Engineer: The target is a putative quinol monooxygenase from Litorimonas, possibly just one domain of it: MFMIIGQMTMAKEAMGSYAEDVQSLINDVVKEDGCEYYSLTVQDEEAGLISVTEIWSDEDALNVHLKQPWVQAFNEKYMSHLKSHSLKIYDGDYVRDF

The starting nanobody, numbered sequentially along its chain, is: QVQLQESGGGLVQAGGSLRLSCAASGISVRLSAAAWYRQTPGKQRERIAIIYLRGRTSYVDSVKGRFTISRDDAKNTMYLQMNSLIPEDTAVYYCNLEHIKNLFLYDFWGRGTQVTVSS

Co-folded model of the target and the binder:
């Protein structure tokens, strides 16, 4: 499974529209084939800190997701408002429930 | 600046072999999904082979068992070994890299190399 884990820092003035747009994005992403988990969560509103966790069944599922025009449009809208980001891609397997 | 340069195309008799190369600069082949496409006049480009970041490969049925995609990390180059060529393999062949950066997936393309298979 391909996992995207990390954080982003968003400019404060974009946080309101981001919160609305991300909820709509999540509703569509969870329907995608190969989406196992998808979370973009405000961890610290004052700092603009967003926690990112995504799990995709394989590399092809992630790449198909990233090619979606509406995913590209969302990322394009918010790229100029990112102060920083630190996202890593991991490849691993489910072992068991904790 | 990202650049992809194909080589190894040309004219070959049916049943023959060619090896296409795609040398990359400004981008890592190892850290990209690397693919070969081909296009005949009047048709859309078709992805015929891909090698993913983890080294898994996939082929369309028409080339499976005859074509082999590979890469050489030290040379930052990917290859397509084409065996048992048939006239239907005549096309312009393009190398492609898909690279994830800053939340986007970017496509990079070579200029293409002509492969012509004579009967």
């Amino acid at each position: 499974m391909f996992m995207i884990i990390g954080q982003m820092t968003m400019a404060k003035e974009a946080m309101g529209s981001y919160a609305e747009d991300v909820q709509s994005l999540i509703n569509d992403v969870v329907k995608e084939d190969g989406c196992e988990y998808y979370s973009l969560t405000v961890q610290d509103e004052e700092a603009g800190l967003i926690s990112v966790t995504e799990i995709w069944s394989d590399e092809d599922a992630l790449n198909v997701h990233l090619k979606q025009p509406w995913v590209q449009a969302f990322n394009e809208k918010y790229m100029s408002h990112l102060k920083s980001h630190s996202l890593k891609i991991y490849d691993g397997d489910y072992v068991r429930d904790f | 600046q990202v650049q992809l340069q194909e080589s190894g195309g040309g004219l070959v008799q049916a049943g023959g072999s060619l090896r296409l190369s795609c040398a990359a600069s400004g981008i890592s082949v190892r850290l990209s999904a690397a693919a070969w496409y081909r296009q005949t006049p009047g048709k859309q480009r078709e992805r015929i082979a891909i090698i993913y970041l983890r080294g898994r490969t996939s082929y369309v049925d028409s080339v499976k068992g005859r074509f082999t995609i590979s890469r050489d990390d030290a040379k930052n180059t990917m290859y397509l070994q084409m065996n048992s060529l048939i006239p239907e393999d005549t096309a312009v062949y393009y190398c492609n890299l898909e690279h994830i950066k800053n939340l986007f997936l970017y496509d990079f393309w070579g200029r293409g190399t002509q492969v012509t298979v004579s009967s």

Analyst: All structures and binding effects here are computed, not measured.

Engineer: The first candidate has aspartate in place of Tyr52, a CDR2 residue resting against the target's Glu59 and Asp60. How does it fare?

Analyst: It is predicted to be neutral. Asp52 only grazes Glu59, but the binder's Ala33 now meets that glutamate and its Arg54 pairs with the target's Asp93, perhaps compensating. The starting design stays as our template, the best so far.

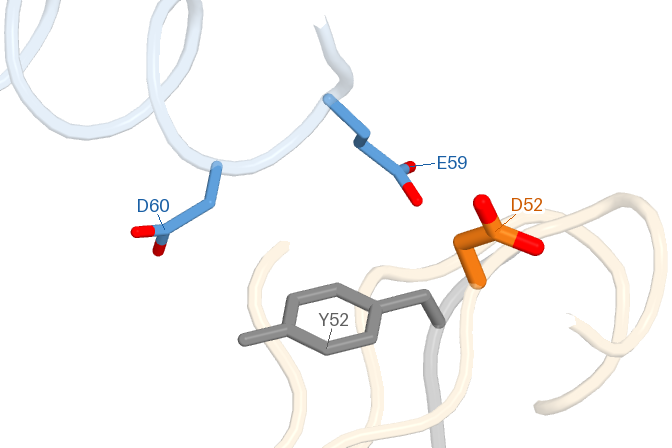
Aspartate in place of Tyr52 near Glu59 and Asp60, with the old side chain gray, the new one orange and target residues blue. Dashes in these pictures mark polar contacts in a single prediction; only those that persist from model to model count as bonds in the text.

Engineer: What about threonine in place of Tyr52, with tyrosine in place of Phe104? That CDR3 phenylalanine lies on the target's helical Asn75, Glu76 and Met79.

Analyst: The pair ranks lower. No reliable binding arrangement emerges, so the cause is unclear.

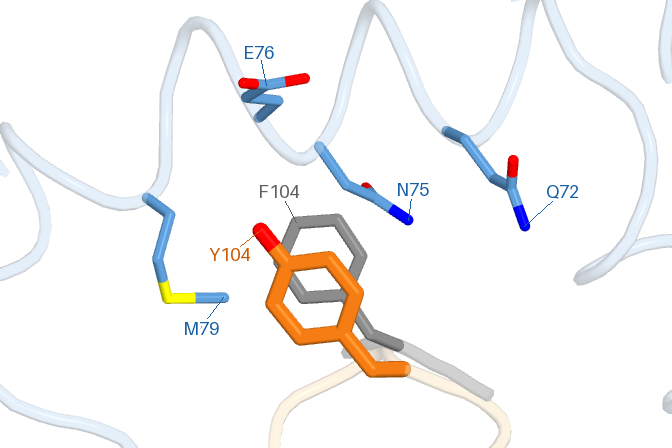
Tyrosine in place of Phe104, with the target's Gln72, Asn75, Glu76 and Met79.

Engineer: Next come isoleucine in place of Asn102 and threonine in place of Leu103. Both original residues touch the target's Met79; Asn102 also meets His85, and Leu103's backbone hydrogen-bonds to Asn75.

Analyst: This is expected to hurt. The placement is uncertain, though two beta-branched neighbours could constrain the loop.

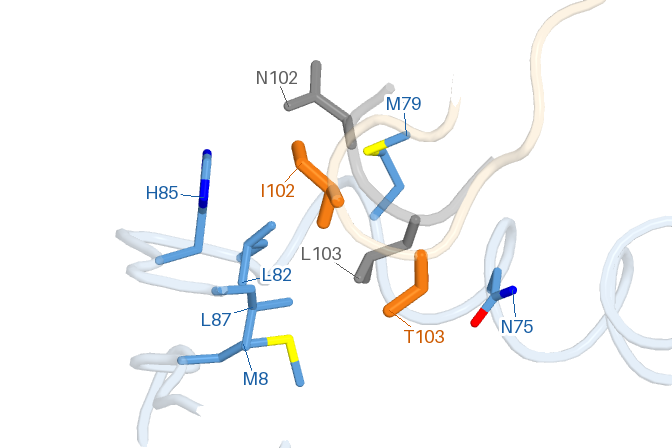
Isoleucine and threonine in place of Asn102 and Leu103, near the target's Asn75, Met79 and His85.

Engineer: And tryptophan in place of Tyr52, isoleucine in place of Leu53, and tyrosine in place of Leu103? Leu53 contacts the target's Glu59, including through a backbone hydrogen bond.

Analyst: That ranks level with the template, which stays. Both CDR2 replacements preserve their contacts, and Tyr103 adds packing against the target's Asn75 and Leu87 without evident benefit.

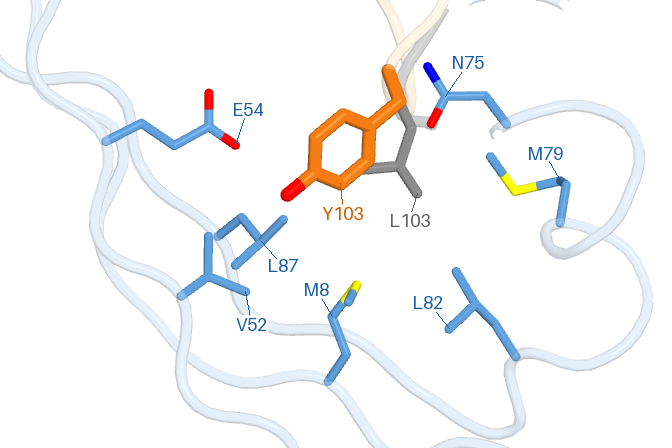
Tyrosine in place of Leu103, with the target's Asn75, Met79 and Leu87.

Engineer: Now take lysine in place of Ser58, which has no steady partner, phenylalanine in place of Asn102, and methionine in place of Phe104.

Analyst: This candidate is expected to be a stronger binder and becomes the template. Lys58 forms a salt bridge with the target's Asp60. Phe102 settles against its Met8, Met79, Leu82, His85 and Leu87, while Met104 lies along Gln72, Glu76 and Met79. Charge pairing and covering a mostly hydrophobic patch both plausibly help, but their shares are unknown.

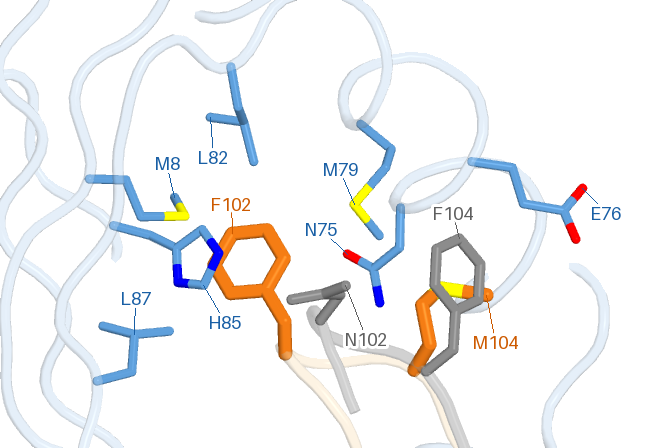
Phenylalanine and methionine in place of Asn102 and Phe104, with the target's Met8, Glu76, Met79, Leu82, His85 and Leu87.

Engineer: Suppose we add tyrosine in place of Phe102, threonine in place of Leu103, and phenylalanine in place of Leu105, which sits on the target's Asn63, Leu66 and Lys67.

Analyst: The combination is predicted to be deleterious, with no dependable model of the complex. Threonine at 103 has now appeared in both this and an earlier setback, though never alone.

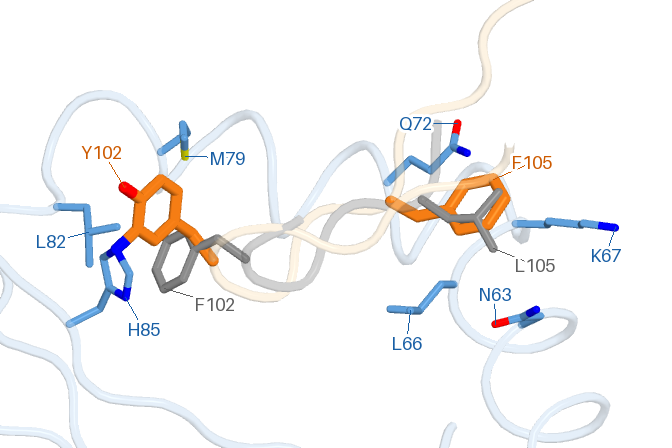
Tyrosine and phenylalanine in place of Phe102 and Leu105, near the target's Leu66, Lys67, Met79 and His85.

Engineer: How about leucine in place of Tyr52, which currently also hydrogen-bonds to the target's Asp60?

Analyst: The ranking hardly moves, so the template keeps tyrosine. Leucine retains the packing but loses that bond. New contacts, including the binder's Tyr37 bonding to the target's Lys67, may offset the loss.

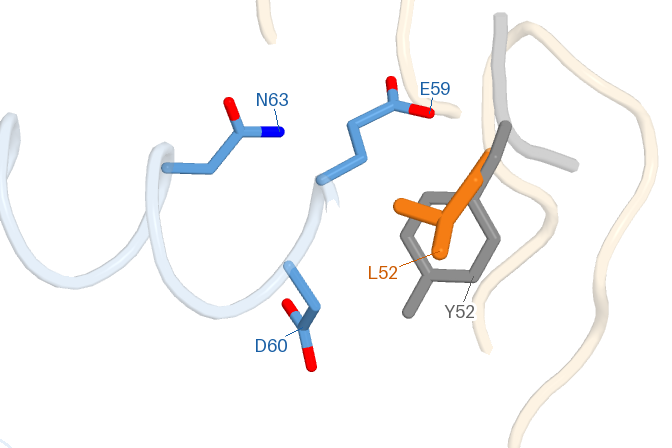
Leucine in place of Tyr52, with the target's Glu59, Asp60 and Asn63.

Engineer: Consider phenylalanine in place of Ile100, which touches the target's Leu62 and Leu66, plus glutamate in place of Leu105.

Analyst: We expect a much weaker binder. With no trustworthy geometry, I can only suggest that a charge beside the target's Leu66 is costly, or that the ring crowds it.

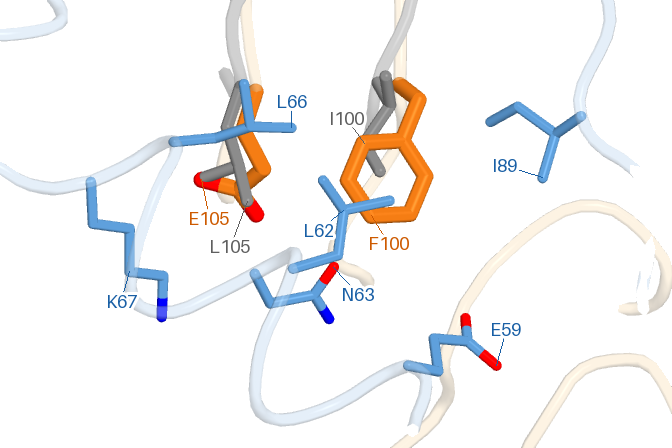
Phenylalanine and glutamate in place of Ile100 and Leu105, near the target's Leu62, Leu66 and Lys67.

Engineer: What of methionine in place of Phe102, on the hydrophobic patch, and isoleucine in place of Leu105, beside the target's Leu66?

Analyst: Together they are predicted to be neutral, and neither is kept. Ile105 preserves leucine's contacts, while Met102 reaches only the target's His85. A new hydrogen bond from the binder's Glu98 to the target's Asn63 might compensate.

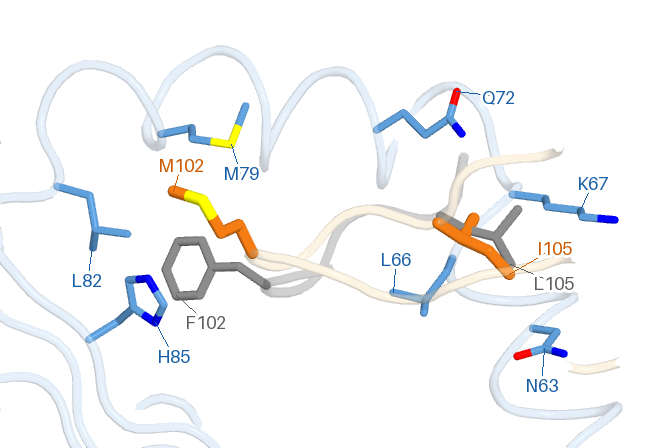
Methionine and isoleucine in place of Phe102 and Leu105, near the target's Asn63, Leu66, Lys67 and His85.

Engineer: In CDR1, what does asparagine in place of Ala33 do? The alanine just brushes the target's Asn63.

Analyst: It ranks far higher and joins the template. Asn33 itself only skims the target's Glu59 and Asn63, so the effect looks indirect. The binder's Arg54 and Arg56 now form salt bridges with Glu59, and Leu105 gains a backbone-to-backbone hydrogen bond with the target's Leu66, although Leu53 lets go of Glu59. The loops may simply seat better.

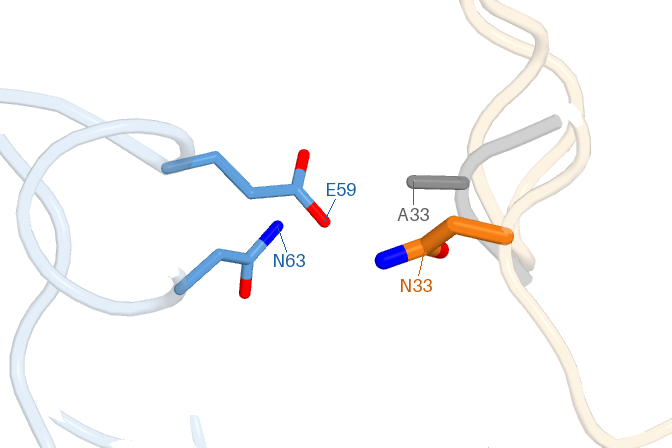
Asparagine in place of Ala33, with the target's Glu59 and Asn63.

Engineer: Then tryptophan in place of Tyr52, and glutamine in place of Arg54? Both existing residues engage the target's Glu59.

Analyst: Those mutations are expected to hurt. Trp52 hydrogen-bonds to Glu59 instead of Asp60, and Gln54 makes only glancing contact. Losing the arginine's salt bridge without a firm substitute may be the cost.

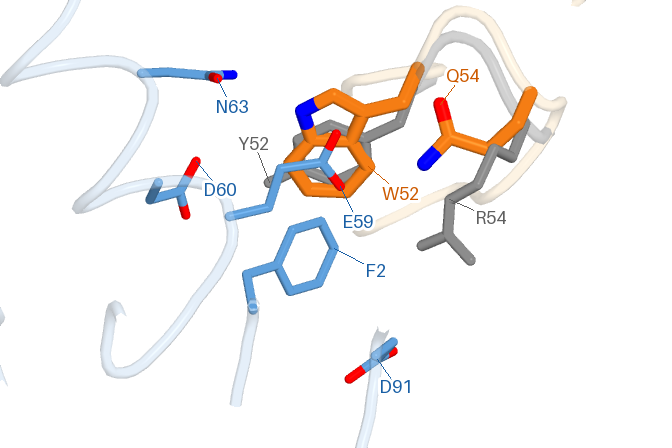
Tryptophan and glutamine in place of Tyr52 and Arg54, near the target's Phe2, Glu59 and Asp60.

Engineer: Another candidate has histidine in place of Arg54, the partner of the target's Glu59, and isoleucine in place of Leu105, by its Leu66.

Analyst: It is predicted to be beneficial, and both carry forward. His54 packs against Glu59 and hydrogen-bonds to it, suggesting a salt bridge is unnecessary there. Ile105 keeps leucine's packing and backbone bonds, while the binder's Arg56 pairs with the target's Asp91. Neither mutation can take sole credit.

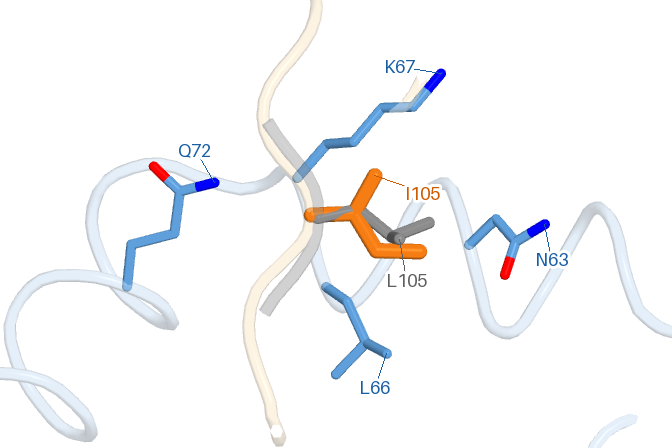
Isoleucine in place of Leu105, with the target's Asn63, Leu66, Lys67 and Gln72.

Engineer: How do arginine in place of Lys58, leucine in place of Phe102, and phenylalanine in place of Leu103 compare? Lys58 pairs with the target's Asp60, and the other two share its Leu87.

Analyst: They rank lower. Arg58 maintains the salt bridge, but Leu102 touches only the target's Met79 and His85, while Phe103 takes over Met8 and Leu82. The ring may serve better at 102.

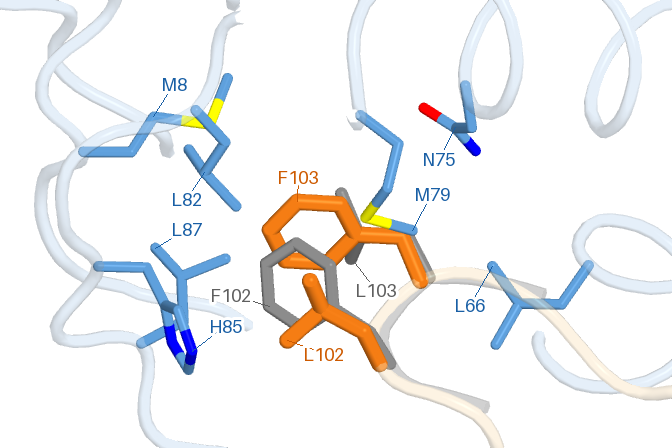
Leucine and phenylalanine in place of Phe102 and Leu103, near the target's Met8, Leu82, His85 and Leu87.

Engineer: Take proline in place of Arg56, leucine in place of Tyr106, and glycine in place of Asp107. The originals bond to the target's Asp91, Glu76 and Lys67, respectively.

Analyst: A weaker binder is expected. Pro56 and Gly107 have no lasting partners, and Leu106 scarcely reaches the target's Gln72. The lost salt bridges and hydrogen bond probably account for it.

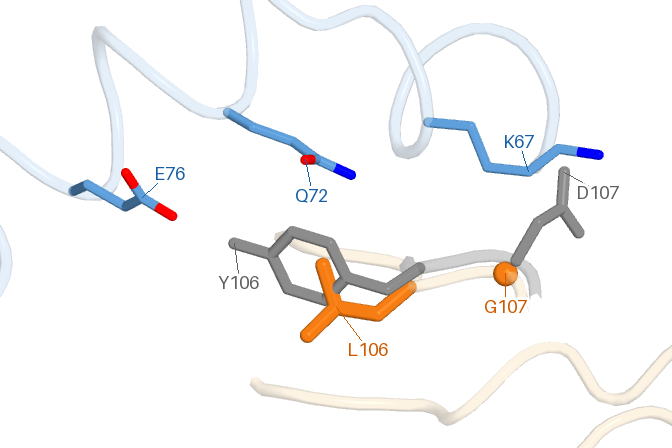
Leucine and glycine in place of Tyr106 and Asp107, with the target's Lys67, Gln72 and Glu76.

Engineer: And asparagine in place of Tyr52, with isoleucine in place of Leu103? The tyrosine bonds to the target's Asp60; the leucine rests on its Asn75 and Leu87.

Analyst: That is predicted to be strongly deleterious. Asn52 bonds to the target's Glu59, which the binder's His54 abandons, and Ile103 trades Leu87 for Met79. Both loops may be unsettled.

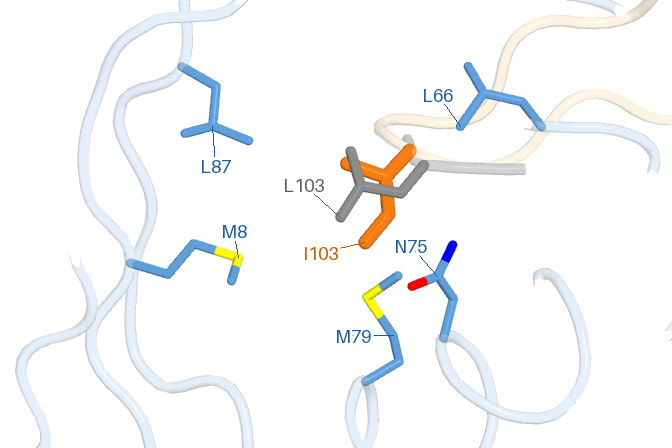
Isoleucine in place of Leu103, with the target's Asn75, Met79 and Leu87.

Engineer: What happens with leucine in place of Phe102, on the hydrophobic patch, and phenylalanine in place of Tyr106, which bonds to the target's Glu76?

Analyst: This candidate ranks below the template. Leu102 retains only the target's His85, and Phe106 still meets Gln72 but lacks the hydroxyl for Glu76. Either loss could matter.

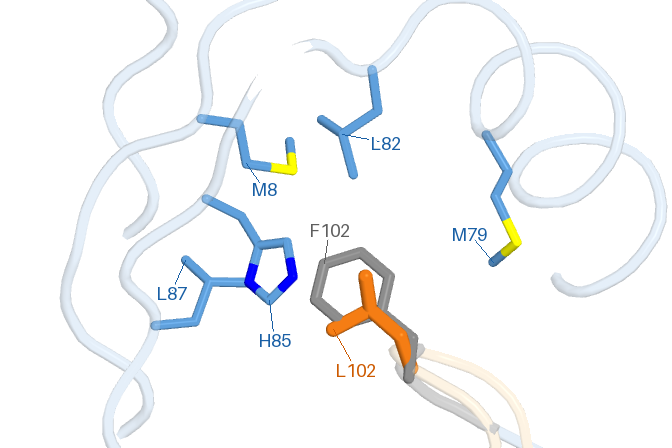
Leucine in place of Phe102, with the target's Met8, Leu82, His85 and Leu87.

Engineer: Next is proline in place of Tyr52, beside the target's Glu59, with glutamate in place of Asp107, paired with its Lys67.

Analyst: The pair is expected to hurt badly. Glu107 keeps the salt bridge, but Pro52 loses contact, and the binder's framework Arg47 and His54 release the target's Asp60 and Glu59. Proline may distort CDR2, though it is not isolated here.

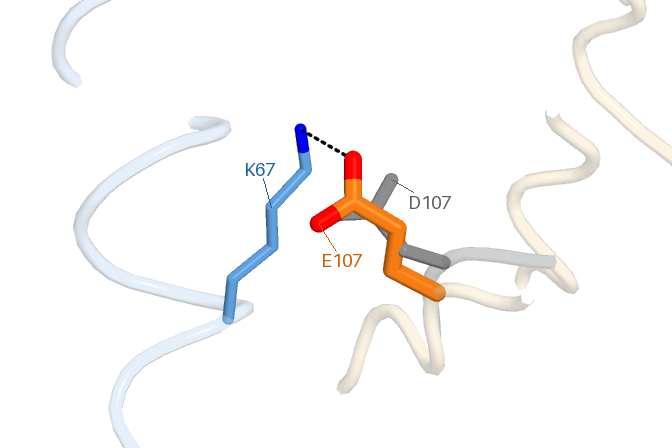
Glutamate in place of Asp107, with the target's Lys67.

Engineer: How about phenylalanine in place of Arg56, the partner of the target's Asp91, and valine in place of Leu103, against its Asn75 and Leu87?

Analyst: They rank much lower. Phe56 finds no stable partner, Val103 falls short of Leu87, and Ile105 loses its backbone bond to the target's Leu66. Both the missing charge and the reduced packing may contribute.

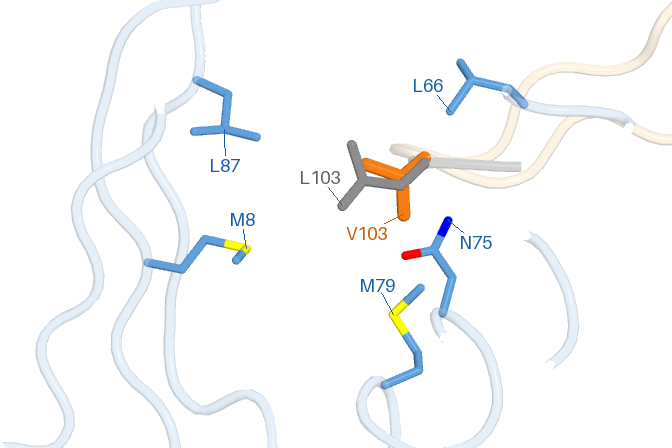
Valine in place of Leu103, with the target's Leu66, Asn75 and Leu87.

Engineer: And glutamate in place of Asn33, which lightly touches the target's Asn63?

Analyst: It is expected to be a far weaker binder. Glu33 hydrogen-bonds to Asn63 but puts negative charge near the target's Glu59. Repulsion probably shifts the binder, since CDR3 contacts loosen too.

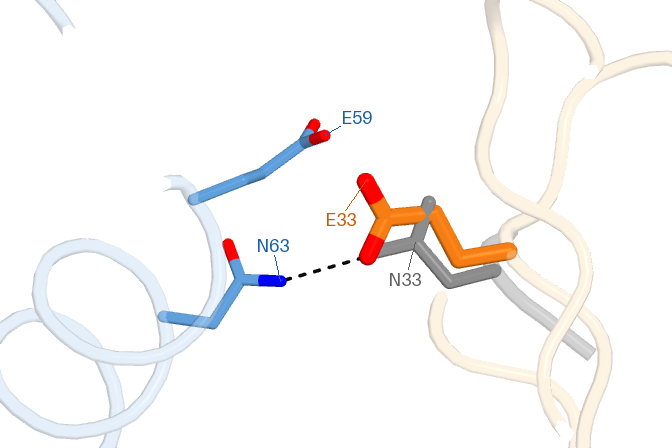
Glutamate in place of Asn33, with the target's Glu59 and Asn63.

Engineer: Which design comes out best?

Analyst: The template carrying Asn33, His54, Lys58, Phe102, Met104 and Ile105. It ranks far above the start, with a confidently predicted interface: QVQLQESGGGLVQAGGSLRLSCAASGISVRLSNAAWYRQTPGKQRERIAIIYLHGRTKYVDSVKGRFTISRDDAKNTMYLQMNSLIPEDTAVYYCNLEHIKFLMIYDFWGRGTQVTVSS

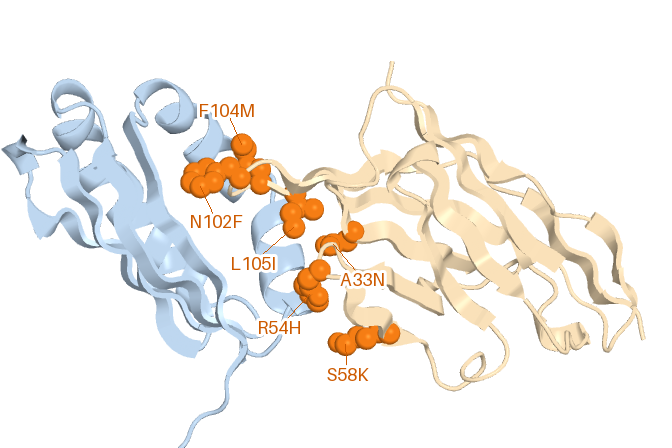
The final complex, target pale blue and binder pale orange, with side chains that differ from the start as orange spheres.

Engineer: So what does this target want?

Analyst: The predictions favor positive or hydrogen-bonding partners for its acidic Glu59, Asp60 and Asp91, supplied by the binder's Arg47, Tyr52, His54, Arg56 and Lys58. Nearby, position 33 does best with neutral asparagine, the clearest single gain.

In CDR3, they favor phenylalanine at 102 and leucine at 103 over the target's hydrophobic patch around Leu87, methionine at 104 against its Met79, and isoleucine or leucine at 105 beside its Leu66. The binder's Glu98 and Asp107 pair with the target's Lys67, and Tyr106 bonds to its Glu76.

Above all, they disfavor negative charge at 33. On less direct evidence from combined mutations, they also argue against proline at 52, losing Arg56, leucine at 102, beta-branched residues at 103, and glutamate at 105.